# Changes to a minibinder against a hydrogenase maturation protease

The target was a hydrogenase maturation protease from Gammaproteobacteria.

Target sequence: MVRSAHPTPMSHKSILILGVGSPFGADRLGWQAVAALERQSLAAQFPDLDIRFEQSDRPGSRLLTLLGQADAAIIIDAMRAGLPAGSVRRFAVDELDAESGLMSTHGFGVADALALGQALGGLPGEMVVVGIEMGEGELAVESQAALLELVQGELGRM

Starting binder sequence: MNEERVIRKAKKFSDYIEEELEEIEKSGDEEELLALLEEFINFAEYVAKEVKKNIKKERRKRQ

Modelled complex:
């Protein structure tokens, strides 16, 4: 058969994978993480999801705008949880409120932005935050592999 | 909308902006100043838009 159907616009569940970085510092772990994930062909692995990759600056007013456009989100940011550098940890959003100091580097961080968005309304019902423990240098290959496995697991539940 | 929490986070954001302005005053870095002012504008626009939505929701419930 030589005919092919044009893809029509389909109402796929939209997933935002958002890396957060510091506009005033050298901490780009969240941005490095999203770049690494984007190279992994996740869209092919999850054909029923419409996956977007974005980068955002702190303090995250742009982050909240992007979240409002998605059905679900995975937010990736640096953390200081006292774990070995490059450790990857999953948080539910309400866990972030209890542990809000972990994701803040200075002043107003992702935890504050998410708390604000929840107070205003309009955030997606499905959100998870992934923290990457800060260290020296760029995101290690081992950390990239751990991150990919975690994100694949989350996407499989979405 | 939880108005008390919104105001509390807006105050925390204001404190953050003030702290960053103090650092920029010392550095004199105009690019950092522009970036910070853009963050401030984006924050105010986002919050105002969402508060406006909530006011409209309350008006519809009263009619």
């Amino acid at each position: 058969m030589v005919r092919s159907a044009h893809p029509t616009p389909m109402s796929h569940k939209s997933i935002l994978i958002l890396g957060v970085g510091s506009p005033f510092g050298a901490d780009r772990l969240g941005w490095q993480a999203v770049a690494a994930l984007e190279r992994q062909s996740l869209a092919a692995q999850f054909p029923d999801l419409d996956i977007r990759f974005e980068q955002s600056d702190r303090p995250g007013s742009r982050l909240l705008t992007l979240l409002g456009q998605a059905d679900a989100a995975i937010i990736i940011d640096a953390m200081r949880a006292g774990l070995p550098a490059g450790s990857v940890r999953r948080f539910a959003v309400d866990e972030l409120d209890a542990e809000s100091g972990l994701m803040s580097t200075h002043g107003f961080g992702v935890a504050d932005a998410l708390a604000l968005g929840q107070a205003l309304g309009g955030l997606p019902g499905e959100m998870v935050v992934v923290g990457i423990e800060m260290g020296e240098g760029e995101l290690a290959v081992e950390s990239q592999a751990a991150l990919l496995e975690l994100v694949q697991g989350e996407l499989g539940r979405m | 909308m939880n108005e008390e929490r919104v105001i509390r986070k807006a105050k925390k954001f204001s404190d953050y902006i003030e702290e960053e302005l103090e650092e920029i005053e010392k550095s004199g870095d105009e690019e950092e100043l522009l970036a910070l002012l853009e963050e401030f504008i984006n924050f105010a626009e986002y919050v105002a838009k969402e508060v406006k939505k909530n006011i409209k929701k309350e008006r519809r419930k009263r009619q």

All structures and outcomes here came from a model's predictions, not from laboratory measurements.

## The binder's N-terminus and two helices

The first variant carried Phe13Tyr, and its complex was predicted to form about as readily as that of the starting design. In the binder's first helix, Phe13 had rested against target Pro59 and Phe108, whereas tyrosine kept only Phe108. Either aromatic ring seemed to serve, and the starting design remained the running best.

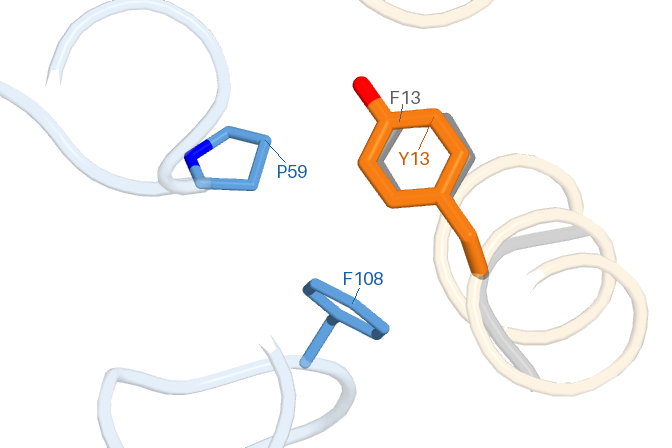
Phe13Tyr, with the old side chain in gray, the new one in orange, and target Pro59 and Phe108 in blue. Only one of the repeated predictions is pictured each time, with dashes for its possible hydrogen bonds; only those that persist from model to model count as bonds in the text.

Predicted affinity after Met1Phe, Arg5Ile and Phe13Tyr together stood above that of the running best. Ile5 settled against target Ala119, which arginine had only grazed, while Phe1 merely brushed target Ala119 and Leu120. Binder positions 13, 16 and 39 lost contact with target Pro59, and Tyr46 with target Leu120. A hydrophobic isoleucine meeting alanine's methyl group was a plausible source of the gain, but this variant did not isolate it. All three changes were carried forward.

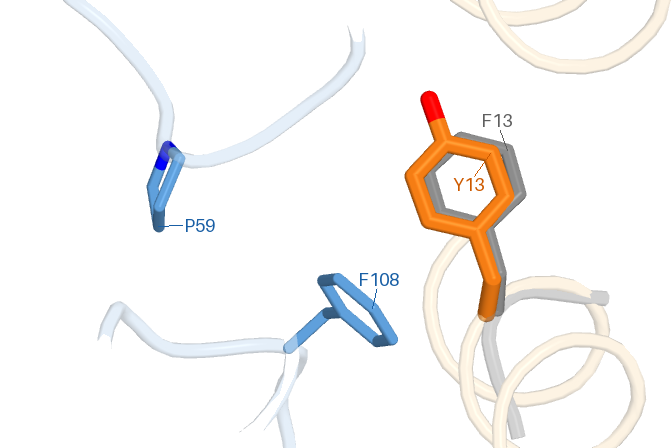
Phe13Tyr beside target Pro59 and Phe108.

Summed up in a word, the prediction for Val6Ala was worse. From the first helix, Val6 had nestled among target Leu116, Ala119 and Leu120, and alanine hardly reached them. Binder Tyr46 regained target Leu120, but Asn54 lost its hydrogen bond to that residue's backbone. The smaller side chain probably left this hydrophobic patch underfilled.

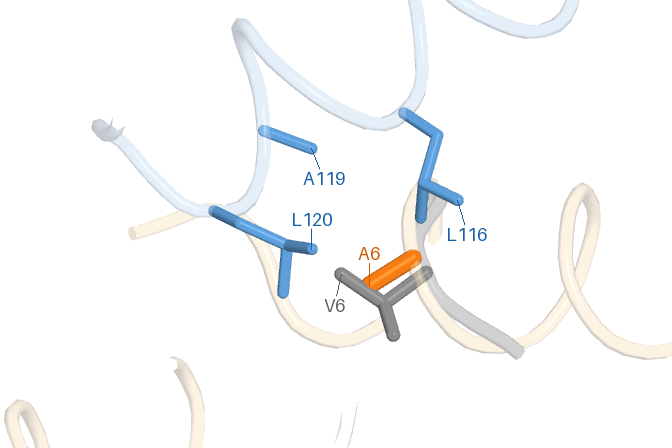
Val6Ala with target Leu116, Ala119 and Leu120.

The next variant combined Lys12Glu, Leu36Pro and Phe43Leu, and the computed verdict was strongly destabilizing for binding. Glu12 replaced a salt bridge to target Asp112 with a like charge close by. In the second helix, proline could have strained the backbone, and position 43 traded target Leu116 for Ser61. New contacts elsewhere with target His106 and Leu120 did not compensate, and the blame could not be divided among the changes.

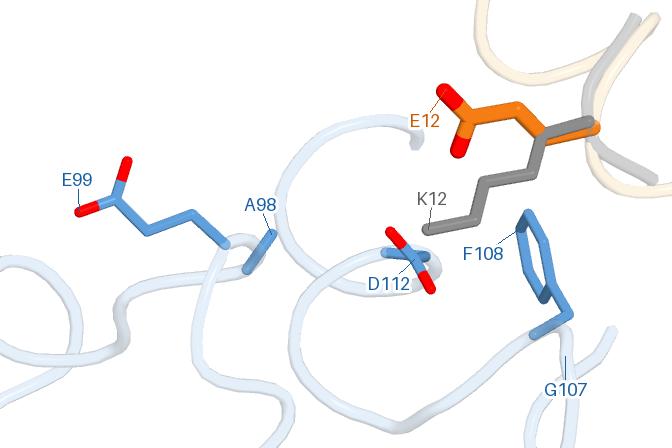
Lys12Glu with nearby target residues, including Phe108 and Asp112.

## Charged side chains along the interface

Model output for Glu50Lys showed improved binding to the target. Both side chains, late in the binder's second helix, lay against target Leu120, so the contacts did not explain the gain. Lysine may have better suited the exposed backbone carbonyls where the target's helix ends. The change joined the running best.

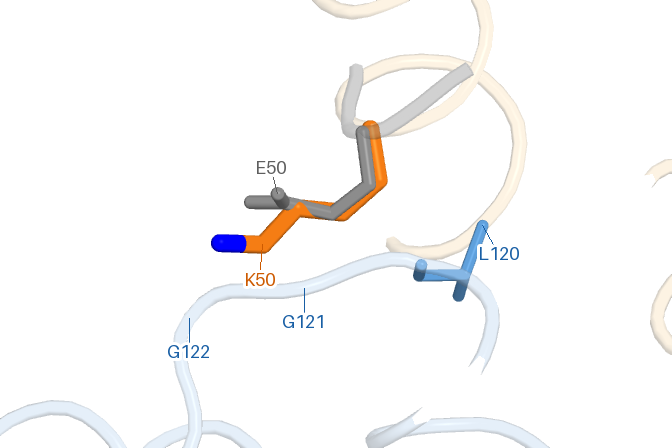
Glu50Lys beside target Leu120, Gly121 and Gly122.

Lys9Val yielded a binder expected to grip the target less firmly than the running best. In the first helix, Lys9 had lain along target Leu116 and formed a salt bridge with Asp112. Valine touched both and added target Phe108 but lost the bridge, while binder Tyr16 left target Gly107. Extra nonpolar contact apparently could not replace lysine's particular combination of shape and charge.

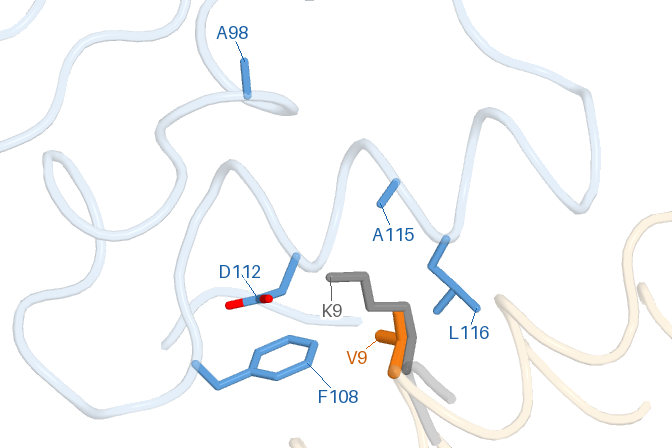
Lys9Val among target residues including Phe108, Asp112 and Leu116.

With Glu39His in the second helix, the complex was predicted to form about as readily as before. Glutamate's hydrogen bonds to target Ser61 gave way to histidine lying against target Arg58 and bonding to its backbone. Binder Glu20 also gained a salt bridge with that arginine. One polar arrangement seemed to substitute for another, and Glu39 stayed.

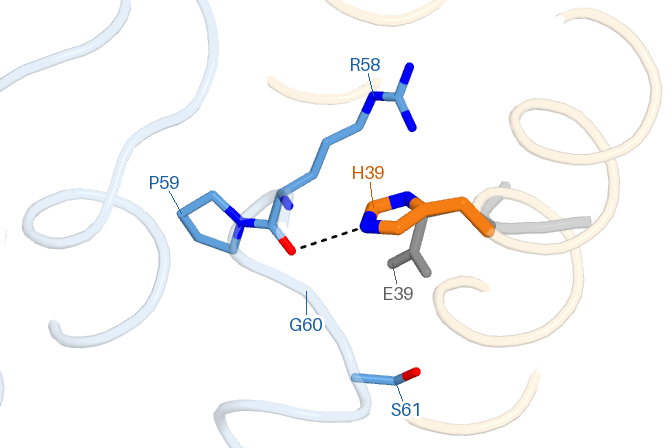
Glu39His with target Arg58, Pro59, Gly60 and Ser61.

## The middle of the second helix

Modelled affinity after Asn42Pro fell below that of the running best. Both residues only skimmed target Ser61, and binder Phe43 gained a contact with target Gly60. The likelier cause lay within the binder, since proline lacks the amide hydrogen that a mid-helix residue needs for backbone hydrogen bonding.

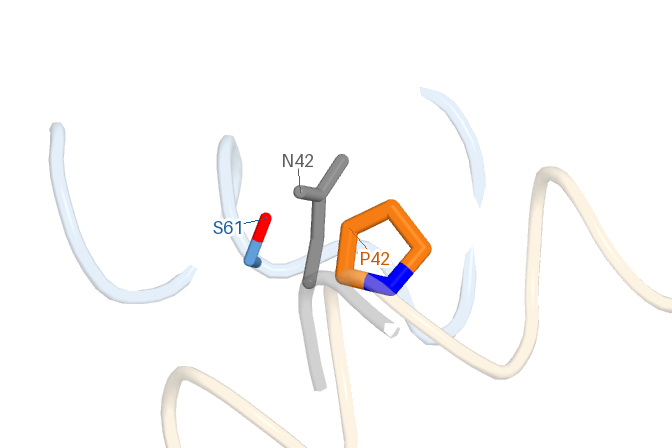
Asn42Pro near target Ser61.

For Val47Tyr, the prediction was, in short, far worse. Valine had sat just at the edge of target Leu116 and Leu120. Tyrosine pressed against Leu116, and binder Phe43 picked up target Ser61. These added contacts did not explain the loss, though a bulky ring may have crowded the space between the binder's helices and the target.

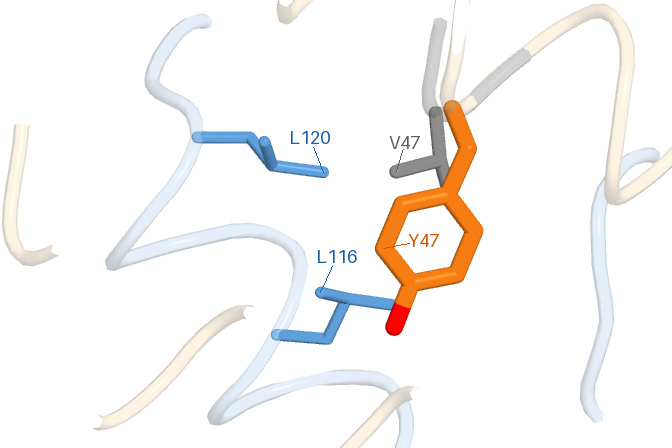
Val47Tyr with target Leu116 and Leu120.

## The ends and flanks of the interface

Phe1Trp, Lys12Asn and Glu39Asp were entered together, with a computed verdict of destabilizing for binding. Trp1 made only glancing contact. Asn12 kept target Phe108 but gave up the salt bridge to Asp112, and Asp39 leaned on target Arg58 instead of hydrogen bonding to Ser61. Either polar change could have mattered, and this variant did not separate them.

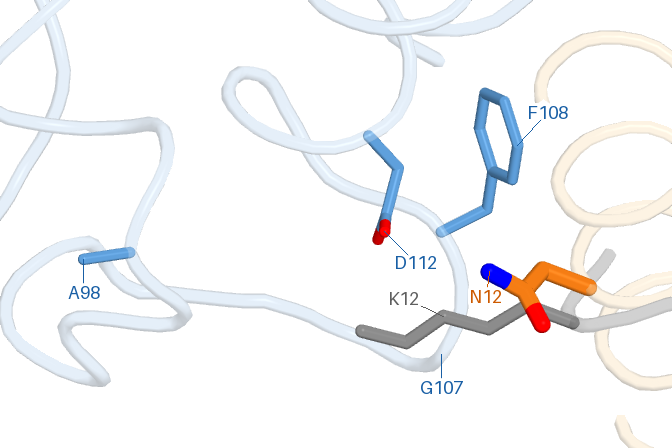
Lys12Asn with target Ala98, Gly107, Phe108 and Asp112.

For Phe1Asn, Asn2His and Glu19Met, the model returned essentially unaltered binding. Asn1 had no stable partner, His2 rested on target Ala119 in place of a backbone hydrogen bond, and Met19 scarcely reached target His106. Binder Glu20 gained a salt bridge to target Arg58. These peripheral positions appeared tolerant, and none of the changes was kept.

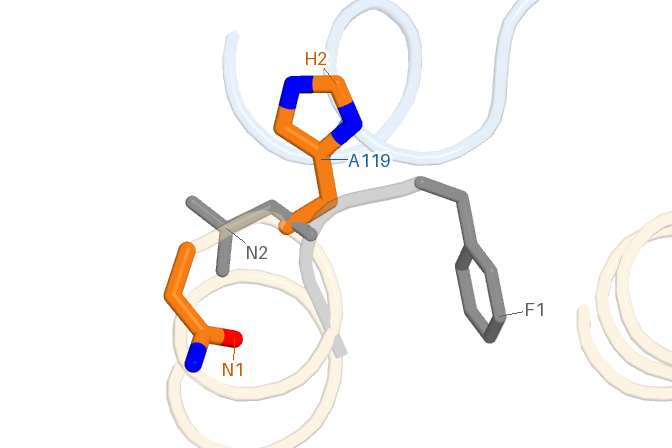
Asn2His and Phe1Asn near target Ala119.

Glu32Asn gave a binder predicted to hold the target about as firmly as the running best. Early in the second helix, Glu32 had lain against target Phe24, whereas asparagine only brushed target Arg58. The Phe24 contact therefore seemed to contribute little. Glu32 was retained.

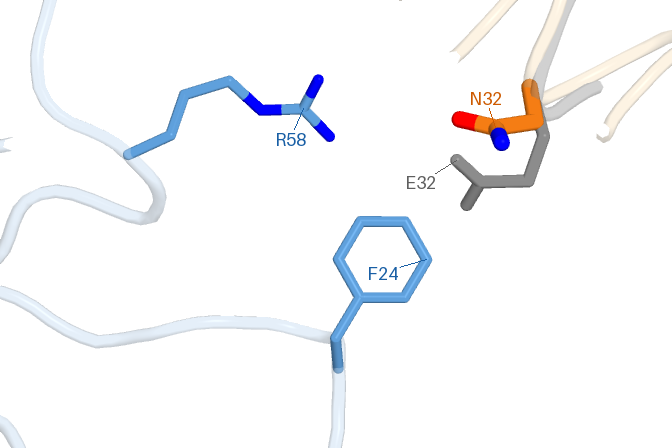
Glu32Asn with target Phe24 and Arg58.

When the binder underwent Ile5Lys, its complex was predicted to form less readily. Lysine still met target Ala119, and binder Phe1, Asn2 and Val47 gained contacts, but Asn54 lost its hydrogen bond to target Leu120. A branched hydrocarbon probably suited this nonpolar spot better than a flexible, charged chain, consistent with Arg5Ile having contributed to the earlier gain.

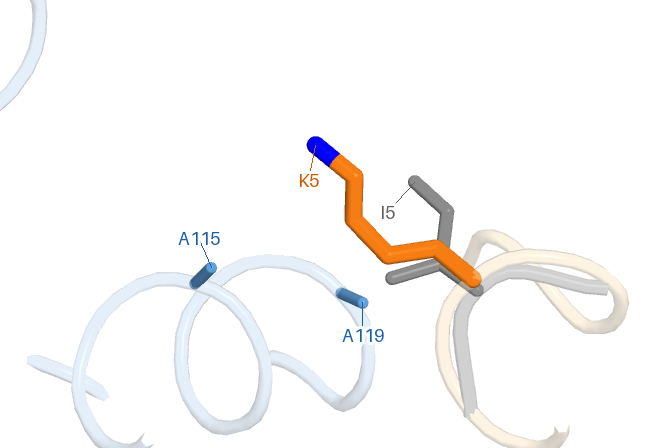
Ile5Lys beside target Ala115 and Ala119.

Computed affinity after Glu39Asp alone stood below that of the running best. Aspartate kept the hydrogen bonds to target Ser61 and added contact with Arg58. Binder Glu20 and Leu36 also engaged that arginine, and Tyr46 reached target Thr65. The contacts offered no clear reason for the loss. Since histidine had been tolerated, aspartate's shorter reach may have forced a less comfortable fit.

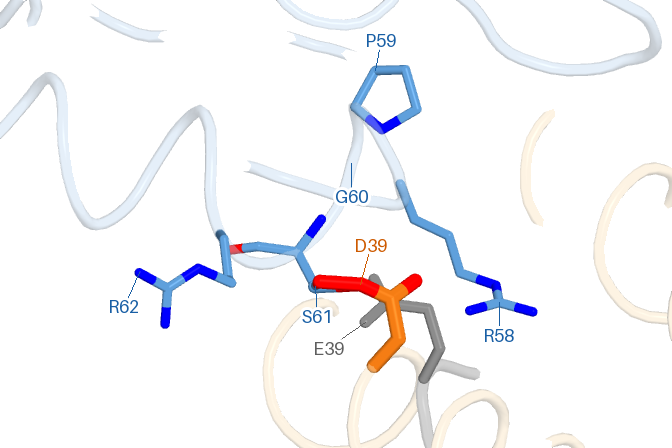
Glu39Asp with the target stretch from Arg58 to Arg62.

## Around target Phe108, Leu116 and Leu120

In a word, the prediction for the reversion Tyr13Phe was neutral. Both rings sat against target Phe108, and binder Glu39 gained a salt bridge with target Arg58. As in the first variant, the hydroxyl seemed to matter little. Tyr13 stayed in the running best.

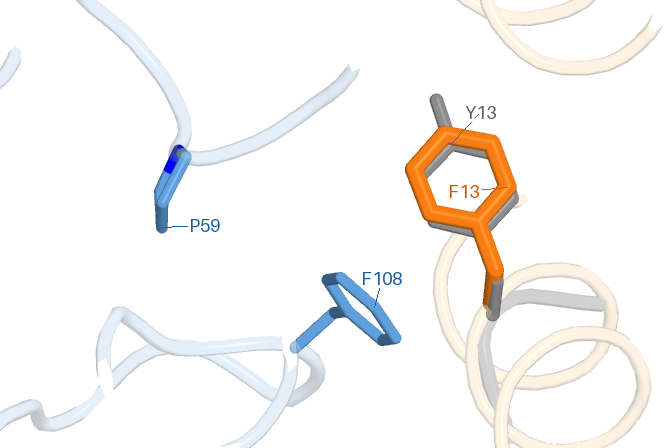
Tyr13Phe with target Pro59 and Phe108.

The next change was Lys9Arg, and the modelled verdict was destabilizing for binding. Arginine preserved the salt bridge to target Asp112 and the contact with Leu116, and added Ala115. Binder Glu20 also paired with target Arg58. No lost contact accounted for the result. Taken with Lys9Val, it suggested that the site favored lysine's slender shape as well as its charge.

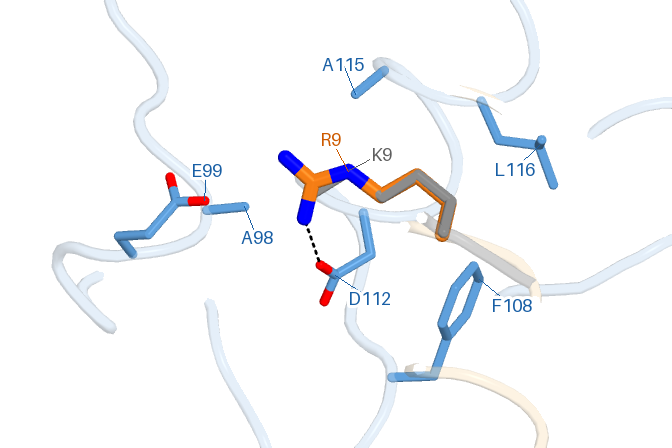
Lys9Arg among target residues including Asp112, Ala115 and Leu116.

Model output for Phe1Trp, Val6Trp and Tyr46Thr showed severely impaired binding. The binder could not be placed reliably on the target, so its new contacts were unknown. Tryptophan may have overfilled the site of Val6 among target Leu116, Ala119 and Leu120, while threonine removed a ring that had covered target Ser61 and Leu64. No single change could be held responsible.

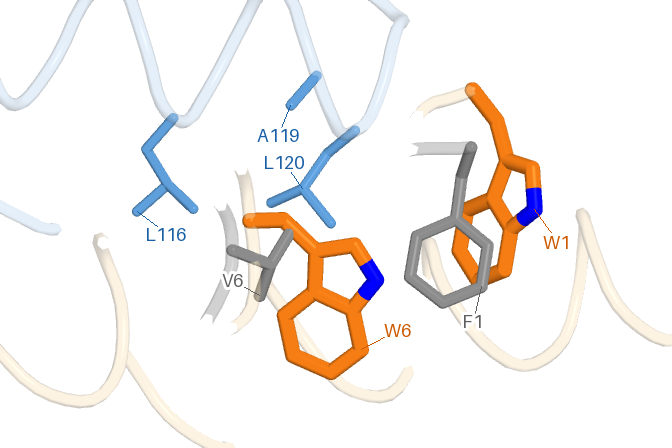
Val6Trp and Phe1Trp with target Leu116, Ala119 and Leu120.

Asn54Leu produced a binder expected to grip about as firmly as the running best. Toward the end of the second helix, asparagine had hydrogen bonded to the backbone of target Leu120, and leucine made nonpolar contact with that residue instead. The exchange appeared roughly even, and Asn54 was kept.

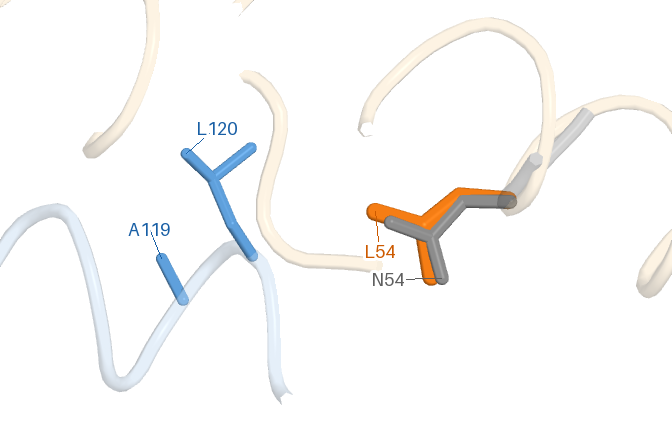
Asn54Leu beside target Ala119 and Leu120.

With Tyr46Ile, the complex was predicted to form less readily. Both side chains reached from the second helix to target Ser61 and Leu64, so the partners alone did not explain the difference. A broad aromatic ring may have covered that surface more fully than the compact isoleucine.

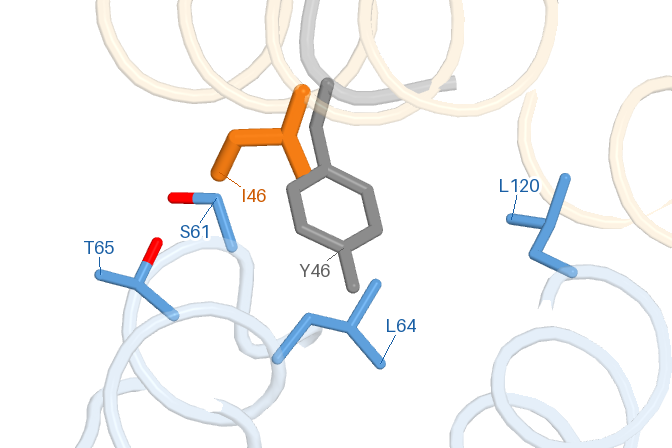
Tyr46Ile with target Ser61, Leu64, Thr65 and Leu120.

## The whole interface

The overall best design carried Met1Phe, Arg5Ile, Phe13Tyr and Glu50Lys. It was predicted to bind better than the starting design, and its interface was modelled with confidence.

Final binder sequence: FNEEIVIRKAKKYSDYIEEELEEIEKSGDEEELLALLEEFINFAEYVAKKVKKNIKKERRKRQ

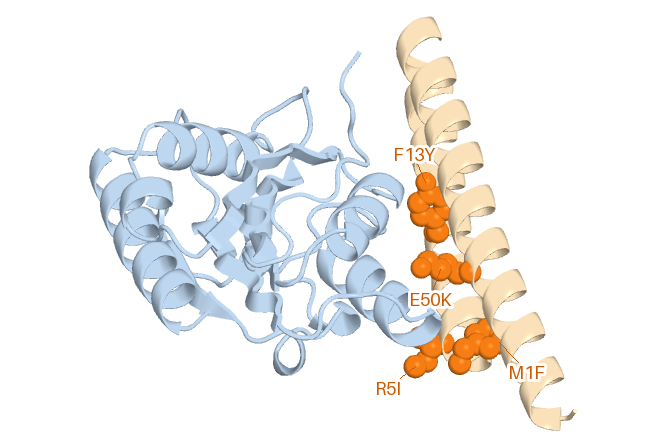
The final complex, with the target in pale blue, the binder in pale orange, and side chains that differ from the start as orange spheres.

The predictions favored closely sized hydrophobic side chains against target Leu116, Ala119 and Leu120. On the binder, that meant isoleucine over lysine at position 5, valine over alanine at 6, and valine over tyrosine at 47. Binder Phe43 also met this patch but was never changed alone. At the patch's edge, lysine was preferred to glutamate at binder position 50.

Around target Asp112 and Phe108, the favored design used salt bridges from binder Lys9 and Lys12, although the evidence for Lys12 came only from combined changes. Beside them sat binder Tyr16 and either phenylalanine or tyrosine at 13. Toward target Arg58, Ser61 and Leu64, the predictions favored glutamate or histidine at binder position 39 and tyrosine at 46. Binder positions 1, 2, 19, 32 and 54 allowed some latitude.

The predictions argued against proline within the second helix, aspartate at 39, valine or arginine at 9 and, less certainly, a negative charge at 12 or a large ring at 6. Added contacts often accompanied weaker predicted binding, so the size and chemistry of each side chain were the better guide.